An arginine on a helix of the target, a DUF892 family protein from Natrialbaceae, sat right against this nanobody's CDR3. The rest of the site mixed helical glutamates and hydrophobic side chains with a loop bearing more arginines. All structures and binding effects described here were computed, and none was measured.

Target sequence: MNIETLEDSFGFQLQHAYYVERTHVELLAEMAADAASDELAEAFATHRDETERQVERLEDVFAALGRRPRASRSRAADGLAESRRSRTADGESPPEYVDLEIGLTAERLEIRSYEGLLTLAGRLAYADDIVEPLEENLEEERTTLQRLEGLETETSITGSLETGRP

Starting nanobody: DVQLVESGGGLVQPGGSLRLSCAASGFTFRLFTMGWFRQAPGKEREFIGAILAFSGSTFYAVSEKGRFTISRDNSKNTLYLQMNSLRPEDTAVYYCAANRFGNVDDDEYDYWGQGTLVTVSS

Numbering runs sequentially along each chain, with no antibody scheme. That arginine was the target's Arg22, met by the binder's Arg100 and Phe101. Each mutant was made from, and compared with, the best design up to that point, which I call the working design.

D105L was predicted to bind much more weakly than the start. Asp105 in CDR3 had formed a salt bridge with the target's Arg70, which leucine cannot do. Losing it was a plausible cause, but the mutant could not be placed reliably on the target, so its contacts were unknown.

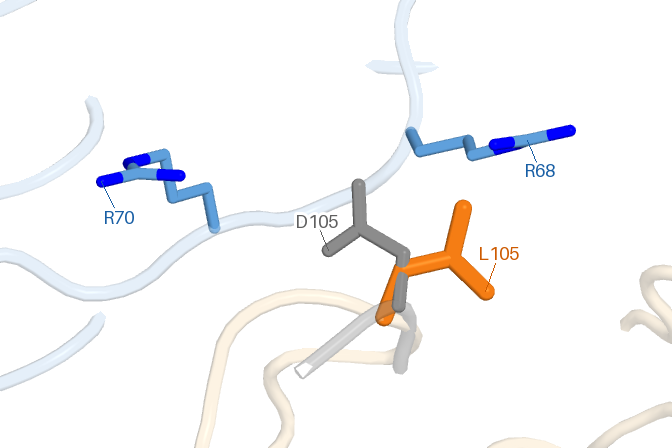
D105L near target Arg68 and Arg70, with the old side chain in gray, the new one in orange and target residues in blue. Throughout, dashed lines are the polar contacts of just the one model drawn; the text goes by what most predictions agree on, which may be fewer bonds.

With G102S, predicted affinity decreased sharply. Gly102 in CDR3 had only grazed the target's Arg22, and the serine version gave no trustworthy complex. Glycine fits tight spaces and adopts backbone angles that other residues resist, so the loop may have needed it for its shape.

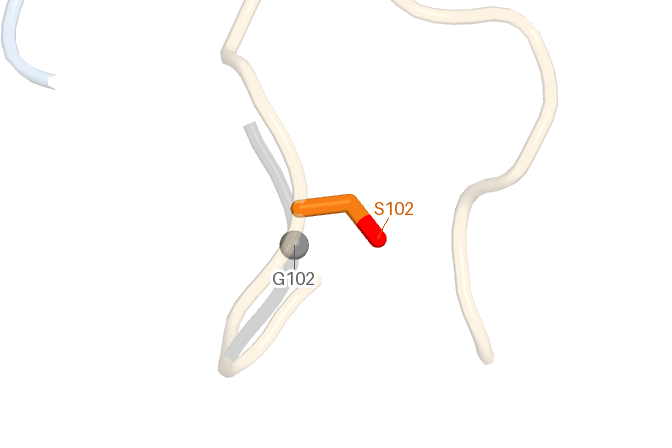
G102S, with no target residue near enough to be drawn.

G102P+D105Y was also predicted to diminish binding greatly. It removed both the flexible glycine and the charge facing the target's Arg70, and no dependable binding mode emerged. Proline's rigid ring could have distorted CDR3, though the two swaps could not be judged separately.

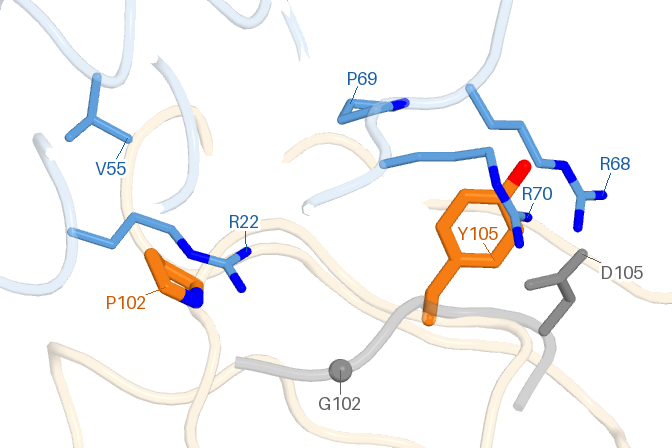
G102P+D105Y laid onto the earlier design's pose, with target Arg22, Val55, Arg68, Pro69 and Arg70.

G102W brought a large decrease in predicted affinity. Its placement was uncertain too, leaving nothing to compare with glycine's light contact with the target's Arg22. Since small serine and bulky tryptophan both fared badly, the position probably tolerated side chains poorly in general. The start remained the working design.

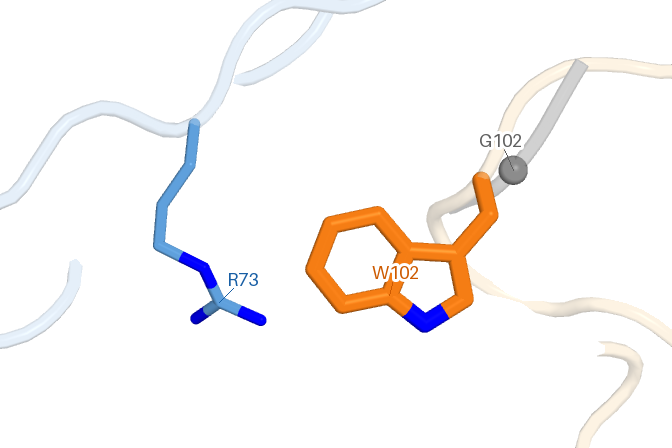
G102W, shown with target Arg73.

L31W+T33V was predicted to bind more tightly and became the working design. In CDR1, Leu31 had rested against the target's Val25 and Glu26. Tryptophan kept those contacts and reached Ala29, a turn further along the helix. Thr33 had lacked a consistent partner, while Val33 just brushed the target's Arg22. Broader coverage by the indole ring was an attractive explanation, but this mutant alone could not divide the credit.

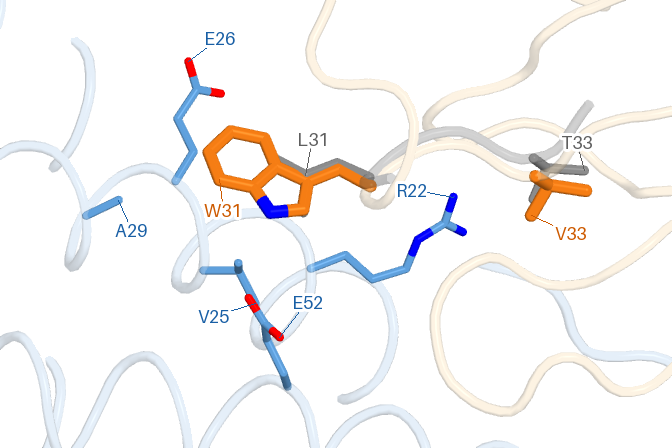
L31W+T33V with target Arg22, Val25, Glu26, Ala29 and Glu52.

N99S+E108D left predicted affinity about the same and was not kept. Both swaps lay in CDR3, where position 99 only skimmed the target's Arg22 and position 108 made no lasting contact, before or after. A salt bridge appeared between the binder's Asp106 and the target's Arg70, without evident net benefit.

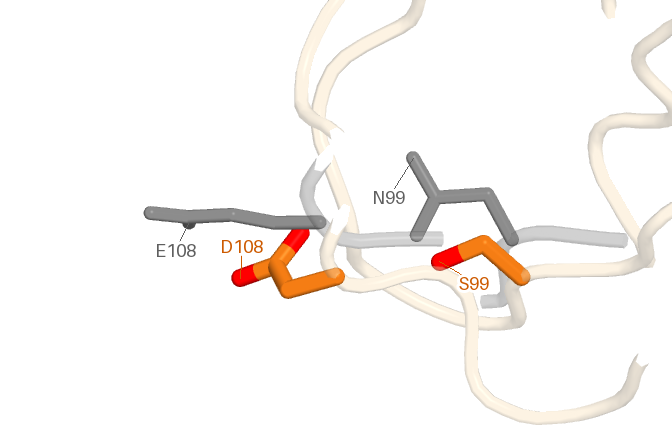
N99S+E108D, with no target residue close enough to show.

E108D alone likewise made no real difference to predicted binding and was set aside. It shortened a side chain that did not engage the target while preserving its charge.

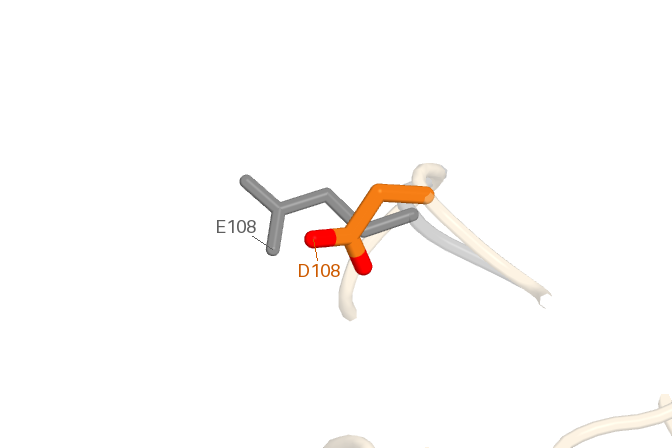
E108D, with no target residue within drawing range.

F59M was predicted to bind more weakly, so phenylalanine stayed. This CDR2 residue lay against Arg68 and Pro69 in the target's loop, and methionine touched the same pair. A flat, rigid ring may have matched those surfaces better than a flexible chain. The binder's Phe54 also shifted, gaining contact with the target's Val25 and losing Glu56.

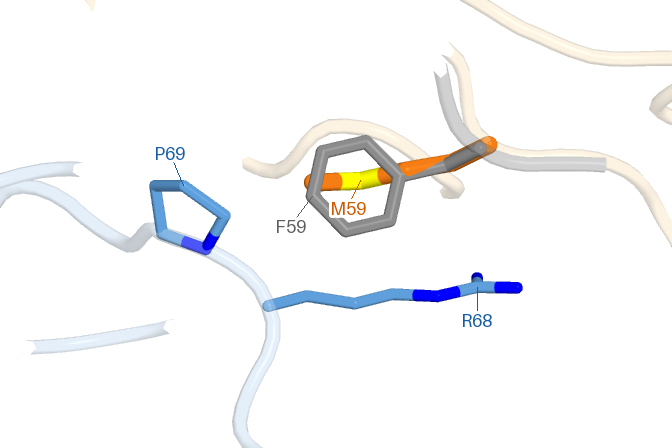
F59M beside target Arg68 and Pro69.

Predicted affinity increased with S55R, which was carried forward. Ser55 in CDR2 had hydrogen-bonded to the target's Glu59 through both backbone and side chain. Arginine instead lay along Glu56 and formed a salt bridge with Asp60, while the binder's Phe54 picked up the target's Val25. A long, positive side chain seemed well suited to this acidic stretch of helix.

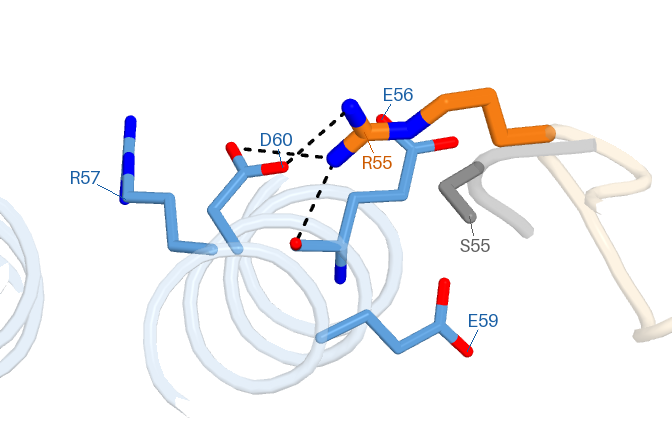
S55R with target Glu56, Arg57, Glu59 and Asp60.

F32Y was predicted to leave binding essentially unchanged and was not adopted. Phe32 in CDR1 had no regular contact with the target, and the added hydroxyl brought only a glancing touch on its Arg22.

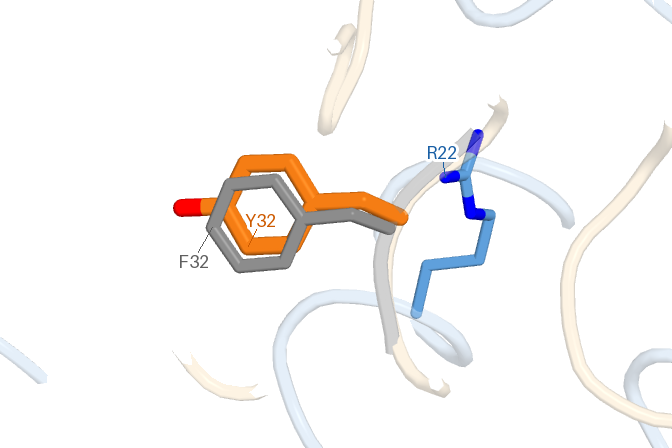
F32Y near target Arg22.

N99S+N103E was predicted to bind far more weakly. Asn103 in CDR3 had leaned on the target's Arg70 and hydrogen-bonded to the backbone of Ala71. Glutamate gave up that bond and formed a salt bridge with Arg70, while the binder's Asp105 lost its own bridge to that arginine. Position 99 stayed marginally in touch with the target's Arg22.

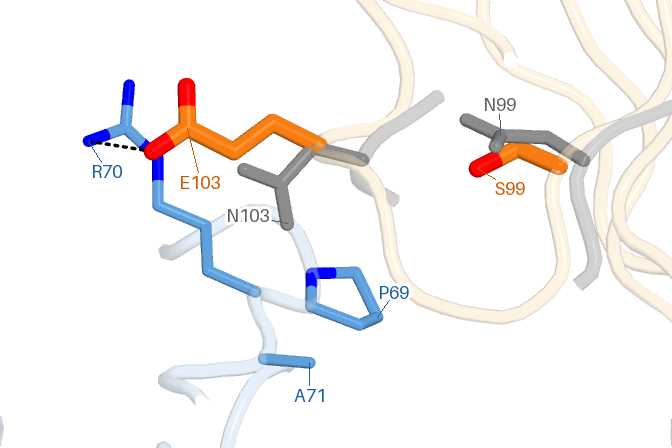
N99S+N103E with target Pro69, Arg70 and Ala71.

N103E by itself also decreased predicted affinity steeply, so the damage did not require N99S. Glutamate again traded the hydrogen bond to the target's Ala71 for a salt bridge with Arg70. Asparagine's amide can donate a hydrogen bond and a carboxylate cannot, which may explain why an appealing charge pair was a poor exchange. Neither mutant was kept.

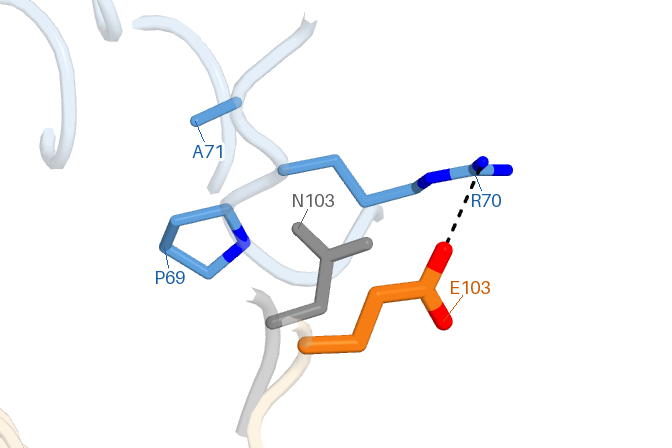
N103E beside target Pro69, Arg70 and Ala71.

W31I was predicted to diminish binding and was dropped. Where tryptophan had spanned the target's Val25, Glu26 and Ala29, the smaller, branched isoleucine reached only Glu26. CDR3 also lost the hydrogen bond from Asn103 to the target's Ala71 and the bridge from Asp105 to its Arg70, so the cost may not have been purely local.

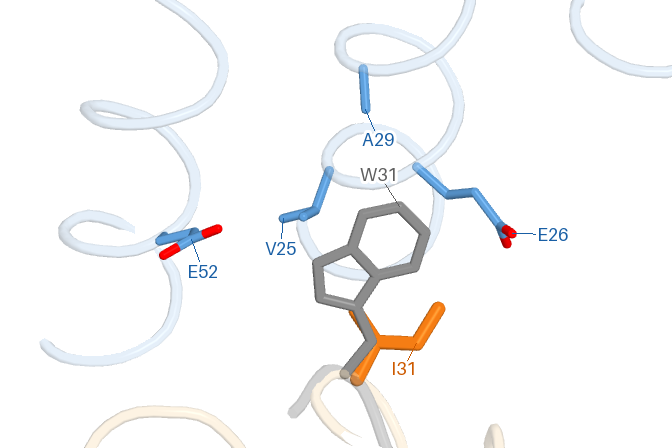
W31I with target Val25, Glu26, Ala29 and Glu52.

R100E was predicted to boost binding and joined the working design. Arg100 in CDR3 had formed a salt bridge with the target's Glu26 and a hydrogen bond to the backbone of Arg22, but it also put a positive charge beside that arginine. Glutamate lost both bonds and sat near the like-charged Glu26, although the hydrogen bond from its own backbone to Arg22 survived. Relief of the repulsion between the arginines may have outweighed these costs, but the contacts alone did not settle why it helped.

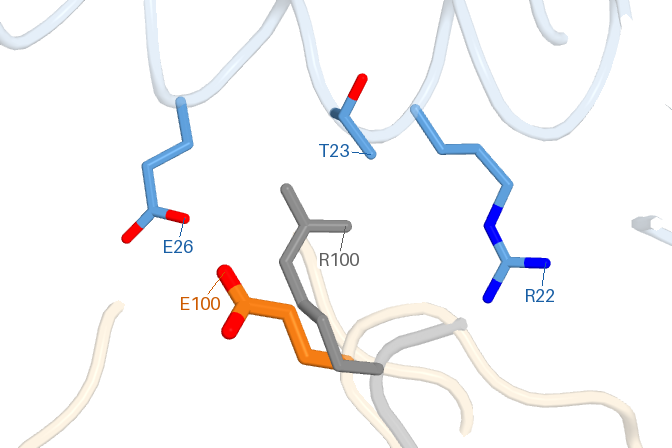
R100E with target Arg22, Thr23 and Glu26.

On this new background, N103E was again predicted to bind much more weakly and was discarded. Asparagine had been nestled against the target's Arg70 and Ala71, bonded to the latter's backbone, whereas glutamate hardly reached either. The binder's Asp105 lost its bridge to Arg70, and its Arg55 exchanged a hydrogen bond to the backbone of the target's Glu56 for a salt bridge with that residue. The missing Ala71 bond was common to every Glu103 mutant, making it a likely cause.

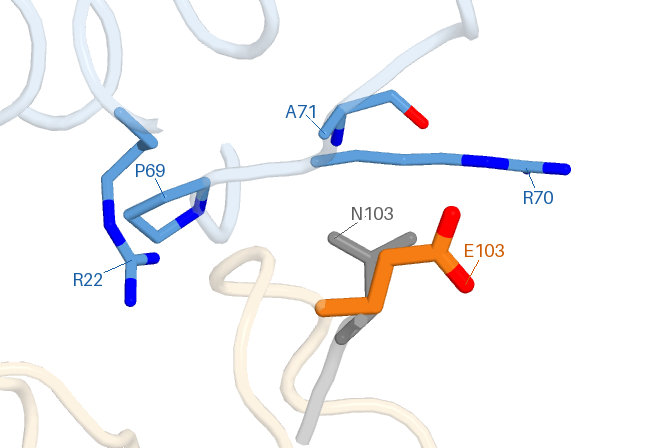
N103E with target Arg22, Pro69, Arg70 and Ala71.

The reversion R55S decreased predicted affinity. Arg55 had by then added backbone-mediated hydrogen bonds with the target's Glu56 to its packing there and its bridge to Asp60. Serine went back to bonding with Glu59. Elsewhere, the binder's Trp31 gained a hydrogen bond to the target's Glu52, and Asn103 no longer packed against the target's Ala71. Arginine, now favored in both directions of the swap, stayed.

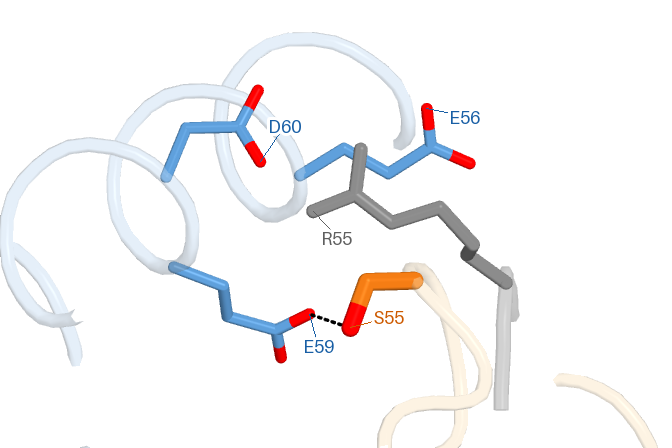
R55S with target Glu56, Glu59 and Asp60.

Y109F was predicted to bind more weakly and was not retained. Neither ring at this CDR3 position made sustained contact with the target, so the interface offered no explanation. The hydroxyl might have helped support the nanobody's own loop.

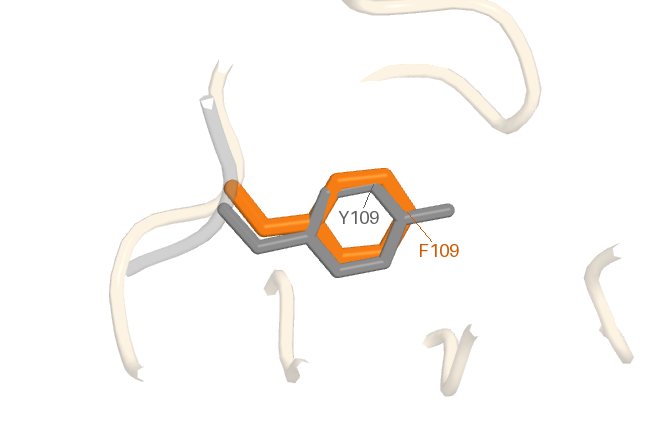
Y109F, with no target residue near enough to appear.

Reverting with W31L was predicted to diminish binding greatly. Leucine still met the target's Val25 and Glu26 but fell short of Ala29. The binder's Asn103 also lost its packing against the target's Ala71, and Arg55 traded its bond to the backbone of the target's Glu56 for a salt bridge. Because Val33 stayed in place, this mutant isolated the value of tryptophan, while that of T33V remained untested.

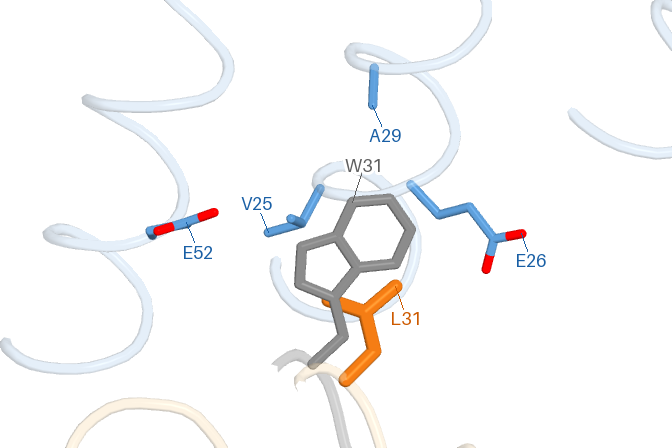
W31L with target Val25, Glu26, Ala29 and Glu52.

The best design overall was L31W+T33V+S55R+R100E. It was predicted to bind much more tightly than the start, and its interface was modelled with confidence.

Final nanobody: DVQLVESGGGLVQPGGSLRLSCAASGFTFRWFVMGWFRQAPGKEREFIGAILAFRGSTFYAVSEKGRFTISRDNSKNTLYLQMNSLRPEDTAVYYCAANEFGNVDDDEYDYWGQGTLVTVSS

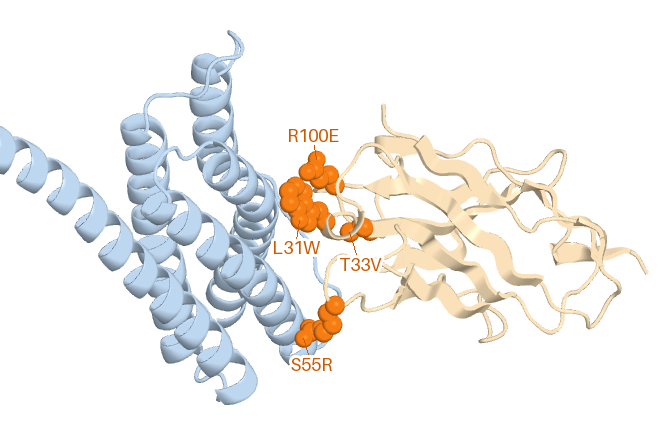
The whole final complex, with the target in pale blue, the binder in pale orange and the side chains that differ from the start as orange spheres.

For this target, the predictions favored broad aromatic side chains at binder positions 31 and 59: tryptophan across the target's Val25, Glu26 and Ala29, and phenylalanine against its Arg68 and Pro69. They preferred arginine at 55, facing the target's acidic Glu56 and Asp60, and glutamate over arginine at 100, beside its Arg22. In CDR3 they also favored keeping Gly102, whose backbone bonded to Arg22 in the final design, the neutral amide of Asn103 for the backbone of the target's Ala71, and the negative Asp105 for its Arg70. The binder's Arg30, Leu52, Phe54, Phe101 and Val104 completed the interface but were never varied.

The swaps to avoid, by the same predictions, were smaller aliphatic residues at 31, methionine at 59, serine at 55, replacements for Gly102, glutamate at 103, a hydrophobic residue at 105 and removal of the Tyr109 hydroxyl. Conservative swaps at the peripheral positions 32, 99 and 108 offered no predicted gain.